# A minibinder for the pollen allergen Cor a 1

The target was the major pollen allergen Cor a 1 (isoforms 5, 6, 11 and 16).

Target sequence: MGVFNYEVETPSVIPAARLFKSYVLDGDKLIPKVAPQAITSVENVEGNGGPGTIKNITFGEGSRYKYVKERVDEVDNTNFTYSYTVIEGDVLGDKLEKVCHELKIVAAPGGGSILKISSKFHAKGDHEINAEEMKGAKEMAEKLLRAVETYLLAHSAEYN

Starting binder sequence: MESPLKRALRALAEELDEAMEEEEGKDIRGELEILRKVLIAVEENAENPEEAEAIKRRLRSAFYEFLFGDEDPSDFMVKLLEILVEIIESD

Here is the predicted structure of the unmutated complex.
């Protein structure tokens, strides 16, 4: 069957709408600004941000990977959902055909939010995908969230 | 006669110092919450936008080196305290 599921929830003190507007809708500009050693650039090689857009993401120095191409599958600013697929990049190596991600941000009791990511790792052939490979994606996503969160706390007038 | 910013940062530096003493062997989430309070205090109390931006960039850069580098949480908390003390004593 060759599909390996991974799910993670990460709480944030930032309200859901503000986090979606910054981290997702303006993430292509904001993330390289706040975390350039993790992600150097995000460029649209096709499309303008809606479904079908192809993005090239260049990783920073120190990463064992150089780049990914992602296809935007769905953007829902009403429900704060964003779906995208890693379709190319050295992160796929020889084991992965693609990785599908679904991101949703929900309001948390007490005023912040919870960022939920559900990922499906599609293996090539009979390959097994080990927990360390999936854990690394979780750790990077959390670091990026914390970088954006810190920026937003320092700039209370932005993304409201 | 201390400025509102320095007064706020002094209170937070004391809170940080206490948290560092209490958190031996513990999750550092309390200290990270203090960083959040510091950023809010700078936004709310700095006298001009240039001062606020300079301080926020410095704090963000230090957190950044911790987040993506090899520093352990206790080293970051010491660095945060040092930055606060420098600001408090600068004028």
């Amino acid at each position: 069957m060759g599909v390996f599921n991974y799910e993670v929830e990460t709480p944030s003190v930032i309200p859901a709408a503000r986090l979606f507007k910054s981290y997702v809708l303006d993430g292509d500009k904001l993330i390289p600004k706040v975390a350039p050693q993790a992600i150097t650039s995000v460029e649209n090689v096709e499309g303008n941000g809606g479904p079908g857009t192809i993005k090239n993401i260049t990783f920073g120095e120190g990463s064992r990977y150089k780049y990914v191409k992602e296809r935007v599958d769905e953007v829902d600013n009403t429900n704060f959902t964003y779906s995208y697929t890693v379709i190319e990049g050295d992160v796929l190596g020889d084991k992965l055909e693609k990785v599908c991600h679904e991101l949703k941000i929900v309001a948390a009791p007490g005023g912040g939010s919870i960022l939920k990511i559900s990922s499906k790792f599609h293996a090539k052939g009979d390959h097994e995908i080990n927990a360390e490979e999936m854990k690394g994606a979780k750790e990077m996503a959390e670091k990026l969230l914390r970088a954006v969160e810190t920026y937003l706390l320092a700039h209370s007038a932005e993304y409201n | 006669m201390e400025s509102p910013l320095k007064r706020a940062l002094r209170a937070l530096a004391e809170e940080l110092d206490e948290a560092m003493e209490e958190e031996e062997g513990k999750d550092i989430r309390g200290e990270l919450e203090i960083l959040r309070k510091v950023l809010i205090a700078v936004e709310e109390n700095a006298e001009n936008p240039e001062e606020a931006e300079a301080i926020k960039r410095r704090l963000r850069s230090a957190f950044y080196e911790f987040l993506f580098g090899d520093e352990d949480p206790s080293d970051f908390m010491v660095k945060l305290l040092e930055i606060l003390v420098e600001i408090i004593e600068s004028d």

All structures and effects on binding described here were computed with a predictive model, and none was measured.

## The loop after helix 3 and the contact with target Ser156

Step 1 introduced p.Gly69Asn into the loop after the binder's helix 3, and the replacement was predicted to be tolerated, with essentially no change in binding. Neither glycine nor asparagine made a steady contact with the target, although their neighbours shifted. Binder Asp70 formed a salt bridge with target Lys143, while binder Tyr64 left target Ala35, Pro36 and Gln37 to rest on Ala147 and hydrogen-bond to its backbone. These gains and losses may have offset each other. The starting design remained the template, the best design so far and the basis for the next step.

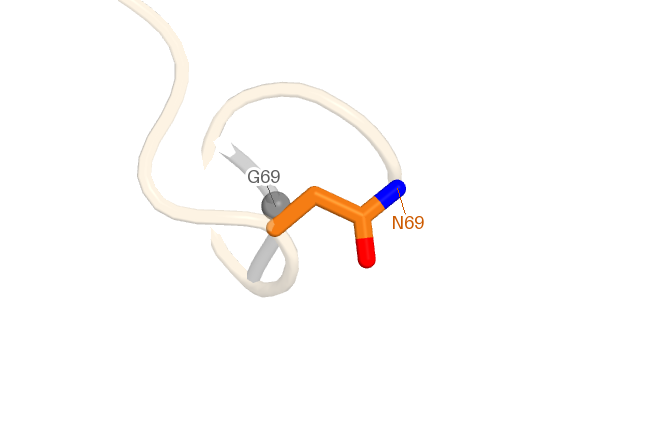
The p.Gly69Asn site, with no target residue near enough to draw; close-ups show the old side chain in gray, the new one in orange and target residues in blue. These views use one predicted model apiece and draw its polar contacts as dashes; some don't hold up in repeat predictions, and the text doesn't count them.

In step 2, p.Glu43Lys in helix 2 gave a poorer predicted binder. Glu43 had made a hydrogen bond to Ser156 in a loop of the target, whereas the lysine variant could not be placed on the target with confidence. A carboxylate readily accepts a hydrogen bond from serine. Lysine is longer, oppositely charged and only a donor, so it probably could not fill the same role. Glu43 was retained.

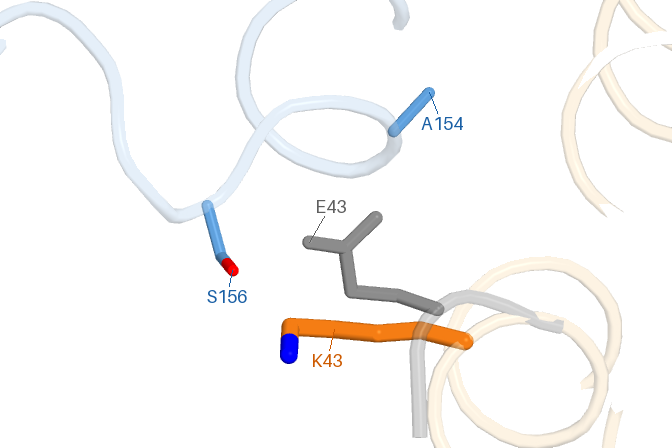
The p.Glu43Lys replacement beside target Ala154 and Ser156.

## Helix 3 along the target's helix

Step 3, p.Leu67Ala, was predicted to destabilize the complex. Leu67 of helix 3 had lain against Arg146 and Ala147 on a target helix, and its backbone had hydrogen-bonded to target Lys143. With alanine, no reliable binding arrangement emerged. Alanine has the same backbone groups as leucine, so the likelier cause was the loss of nonpolar bulk, which can cover both a small alanine and the hydrocarbon stem of an arginine. The template kept Leu67.

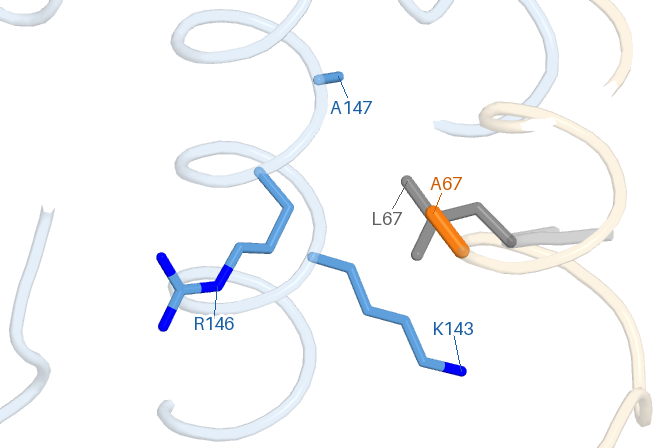
Position 67 in p.Leu67Ala, with target Lys143, Arg146 and Ala147.

Step 4 made p.Arg60Ala, earlier in the same helix, and produced a predicted gain. Arg60 had rested on target Tyr151, while Ala60 only grazed Thr150. Binder Tyr64, one turn away, gave up target Val34 and Ala35 and settled onto Ala147 and Thr150, and binder Leu39 lost touch with target Ala154. Removing the long, flexible arginine may have let helix 3 sit more comfortably against the target helix, so a side chain in contact was not necessarily a helpful one. The variant became the template.

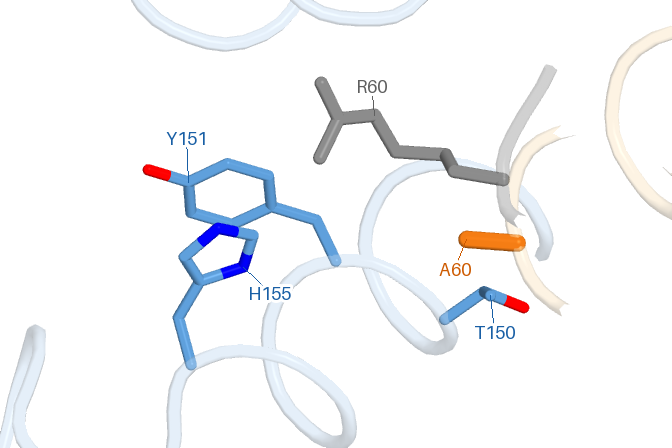
The p.Arg60Ala replacement near target Thr150, Tyr151 and His155.

With p.Leu67Gln, step 5 yielded a poorer predicted binder than this new template. Leucine had covered target Lys143, Arg146 and Ala147. Glutamine still touched Lys143 and made a hydrogen bond to its backbone, but it no longer lay on the other residues. Binder Tyr64 also lost target Ala147, and binder Phe68 lost target Leu144. Together with the alanine result, this suggested that position 67 needed both size and nonpolar character, and that a hydrogen bond was no substitute. Leucine stayed.

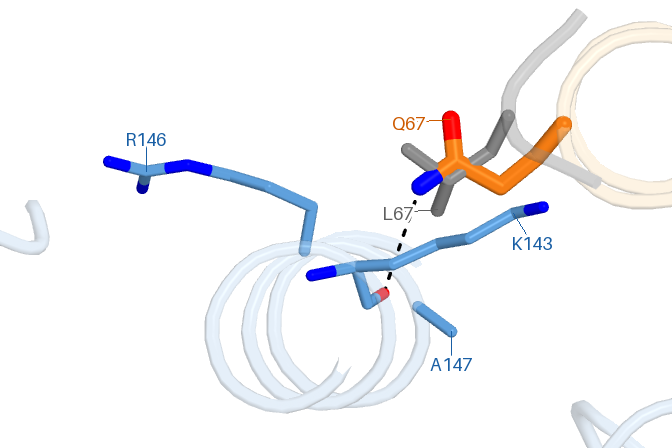
The p.Leu67Gln replacement facing target Lys143, Arg146 and Ala147.

## Position 68 and the patch around target Ala38

Step 6 tested p.Phe68Asp, which was predicted to be severely damaging. In the template, Phe68 of helix 3 bridged separate stretches of the target, touching Ala35 and Ala38 in a loop and Lys143, Leu144 and Ala147 in the helix. The aspartate variant had no dependable docked structure. A short, charged group is costly to bury among alanines and leucine, and the nearby lysine evidently offered too little compensation. The replacement was discarded.

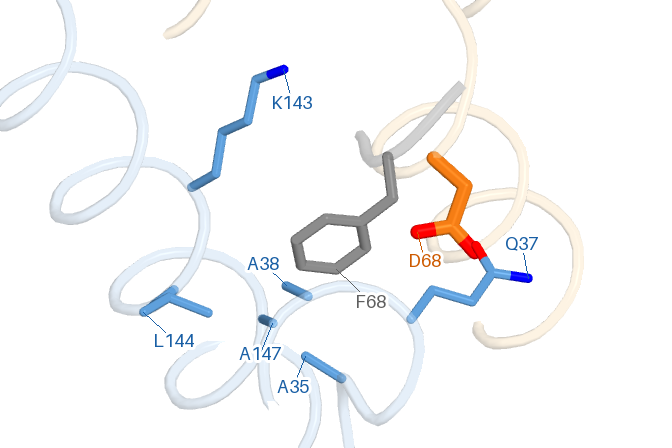
The p.Phe68Asp variant laid onto the template's pose, with target Ala35, Gln37, Ala38, Lys143, Leu144 and Ala147.

A large predicted loss followed p.Phe68Val in step 7. Again the model could not settle on how the proteins met. Valine is nonpolar, so the charge of aspartate could not be the whole explanation at this position. Its short, branched side chain probably could not span the loop and helix as the ring had, and it is also less suited to a helical backbone. The template was unchanged.

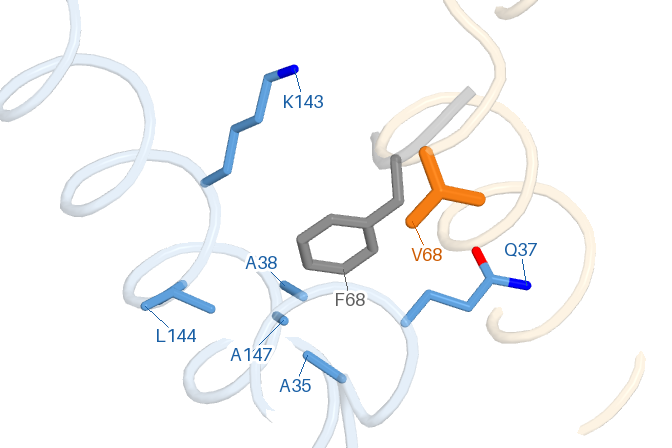
The p.Phe68Val variant superposed on the template's pose, among target Ala35, Gln37, Ala38, Lys143, Leu144 and Ala147.

In step 8, p.Phe68Leu was predicted to destabilize the complex strongly, and the binder's placement was once more uncertain. Leucine is nonpolar, favors helices and comes closer to phenylalanine in size, which made this the most informative comparison. What aspartate, valine and leucine all lacked was a broad, flat ring. The patch therefore seemed to need that shape and reach, beyond simple hydrophobicity. Phe68 was kept.

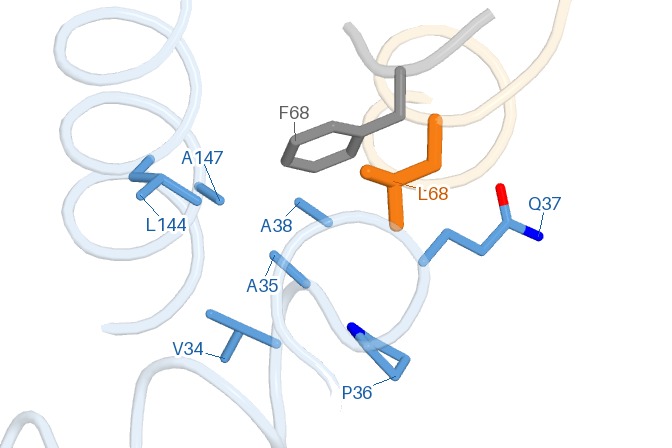
The p.Phe68Leu replacement with target Val34, Ala35, Pro36, Gln37, Ala38, Leu144 and Ala147.

## Around target Thr150 and His155, and the binder's helix 4

Step 9 combined p.Glu43Leu/p.Phe63Trp and gave a much poorer predicted binder. Glu43 had hydrogen-bonded to target Ser156, and Phe63 in helix 3 had lain across target Arg146 and Thr150. Neither new residue could be assigned trustworthy contacts. A leucine side chain cannot make the hydrogen bond, and the larger tryptophan ring may have crowded the target helix. Because they changed together, their shares of the loss could not be separated. Neither was carried forward.

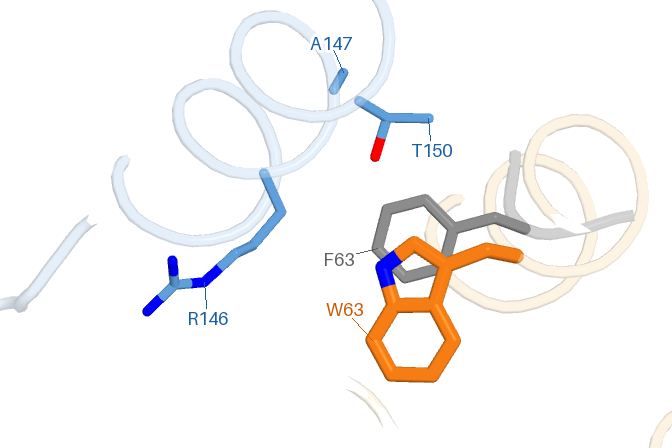
The p.Phe63Trp replacement from this pair, beside target Arg146, Ala147 and Thr150.

Step 10, p.Met77Leu in helix 4, left predicted binding about the same. Neither side chain touched the target consistently. An exchange between similarly sized nonpolar residues away from the interface would be expected to matter little, and the template kept Met77.

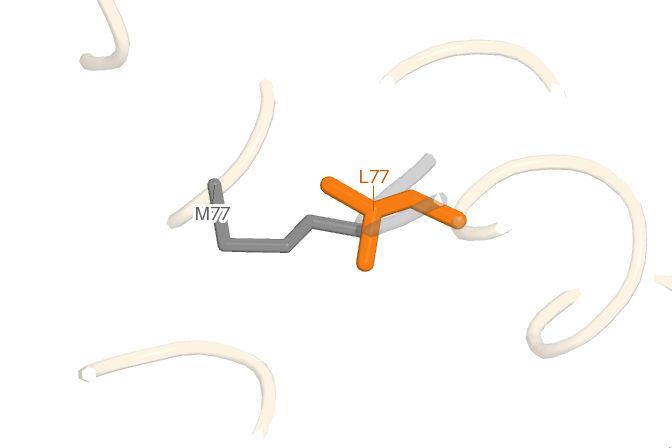
The p.Met77Leu site, with no target residue close enough to be drawn.

In step 11, p.Arg57Glu in helix 3 was predicted to be highly advantageous. Arg57 had had no steady partner on the target, but Glu57 formed a hydrogen bond to target His155. Binder Tyr64 also regained its contact with target Val34. A carboxylate is a good acceptor for a histidine NH, and is attracted further if the ring is protonated. The new bond plausibly anchored this part of helix 3 to the target's loop. This variant took over as the template.

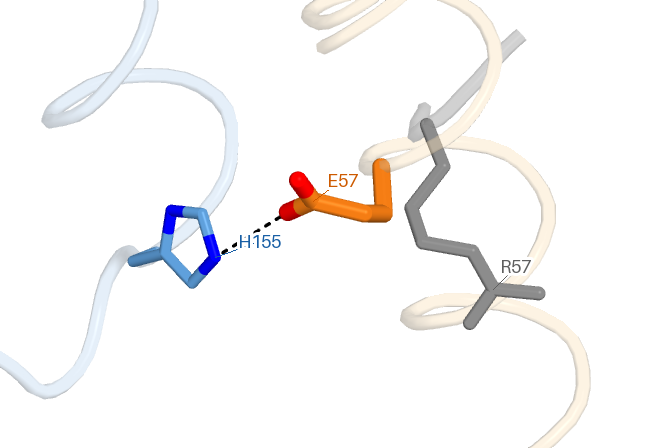
The p.Arg57Glu replacement next to target His155.

Step 12 paired p.Leu39Thr/p.Tyr64Phe, and the result was a large predicted loss. Leu39 in helix 2 had met target Leu153, while Tyr64 had rested on target Val34, Ala147 and Thr150. The double variant yielded no convincing bound arrangement. Threonine offers less nonpolar surface to a leucine partner, and phenylalanine keeps the ring but drops the hydroxyl. Either change, or both, could have been responsible, and both original residues were retained.

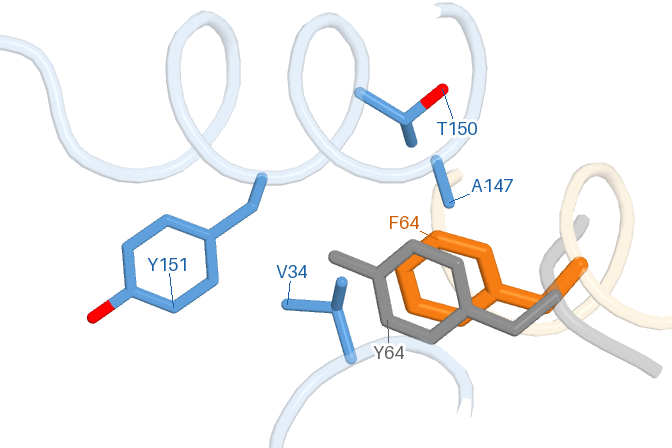
The p.Tyr64Phe replacement from this pair, with target Val34, Ala147, Thr150 and Tyr151.

## The edge of the interface along helix 2

Step 13 brought in p.Leu32Ser, which was predicted to stabilize the complex. Both leucine and serine only brushed target Arg146, so the contacts did not explain the improvement. A small polar residue may simply have suited a position beside a charged side chain better. Ser32 entered the template.

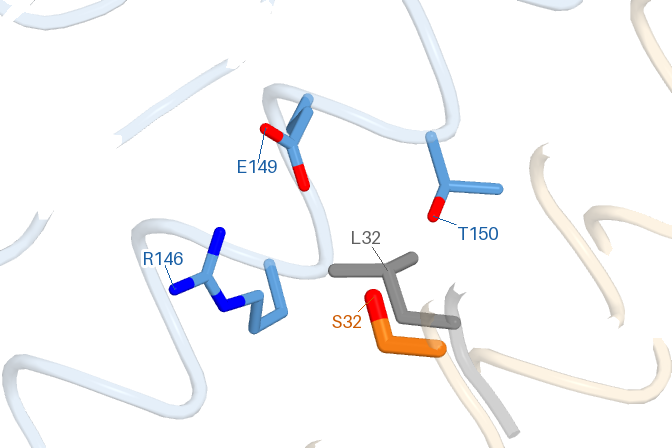
The p.Leu32Ser replacement near target Arg146, Glu149 and Thr150.

The pair in step 14, p.Leu35Val/p.Leu59Val, made a better predicted binder. Position 35 in helix 2 lightly touched target Thr150 before and after, and position 59 in helix 3 had no steady target contact in either form. Binder Arg36 lost an unfavorable approach to the like-charged target Arg146, but also its salt bridge with target Glu149. The smaller valines may have adjusted how the binder's helices fitted together, although the cause was unclear and neither could be credited alone. Both were carried forward.

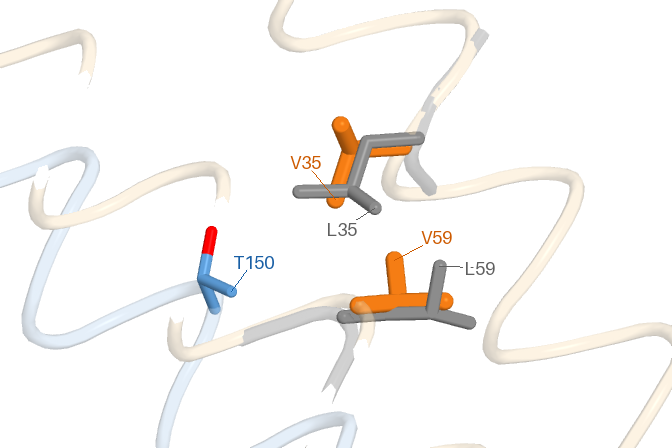
The p.Leu35Val/p.Leu59Val replacements, with target Thr150.

## Helix 4 and the binder's tail

For step 15, p.Pro73Ala in helix 4, the prediction was neutral. Alanine relieves the backbone constraint imposed by proline, but neither residue held a contact with the target. The template kept Pro73.

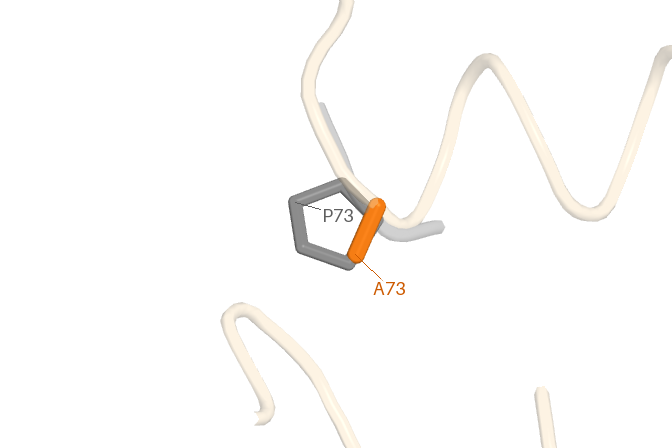
The p.Pro73Ala site, with no target residue within drawing range.

Step 16, p.Asp91Asn at the binder's C terminus, brought neither a clear predicted gain nor a loss. It removed a negative charge from a loop residue that had no steady target partner before or after. The replacement was not adopted.

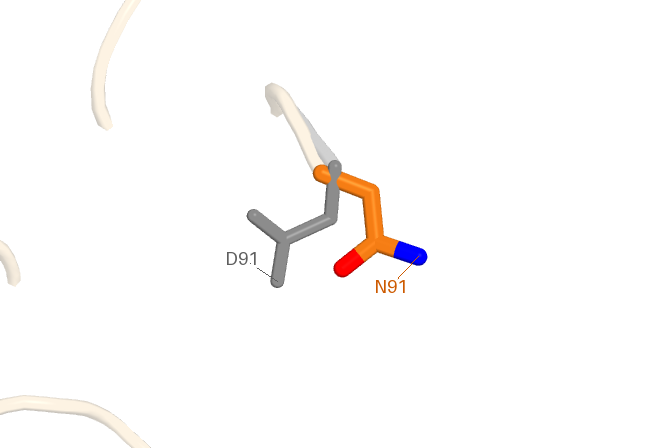
The p.Asp91Asn site, where no target residue lay near enough to show.

## The resulting interface

The best design overall came from step 14 and carried p.Leu32Ser/p.Leu35Val/p.Arg57Glu/p.Leu59Val/p.Arg60Ala. It was a far better predicted binder than the starting design, and its interface was modelled with confidence.

Final binder sequence: MESPLKRALRALAEELDEAMEEEEGKDIRGESEIVRKVLIAVEENAENPEEAEAIKERVASAFYEFLFGDEDPSDFMVKLLEILVEIIESD

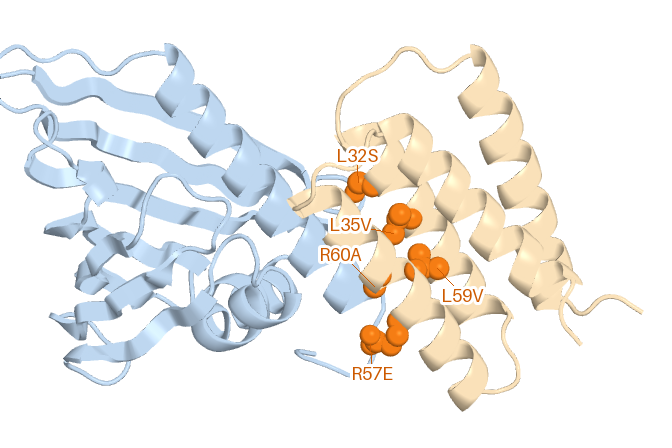
The whole final complex, with the target in pale blue, the binder in pale orange and side chains that differ from the start as orange spheres.

The predictions favored a nonpolar face on binder helix 3, laid along the target's helix. Phe68 was the most clearly demanding position, apparently needing an aromatic ring to span target Ala35, Gln37, Ala38, Lys143, Leu144 and Ala147. Position 67 favored a sizeable nonpolar side chain, leucine, over target Arg146 and Ala147. Binder Phe63 and Tyr64 extended this face across target Thr150, with Tyr64 also reaching Val34 and hydrogen-bonding to the backbone of Tyr151. From helix 2, Ile28 lay against target Glu142, Lys143 and Arg146, and Arg36 and Leu39 covered Leu153. Positions 39, 63 and 64 were changed only in pairs, and 28 and 36 not at all, so their individual needs remained open.

At the target's loop, the predictions favored acidic hydrogen-bond acceptors, binder Glu57 for His155 and Glu43 for Ser156, alongside the bond from binder Lys56 to the backbone of Ala154. Around the edges they favored smaller side chains: Ala60, Ser32 and, as a pair, Val35 and Val59. They argued against smaller nonaromatic residues at 68, small or polar ones at 67, and positively charged ones at 43, 57 and 60, while the replacements at 69, 73, 77 and 91 offered no predicted benefit.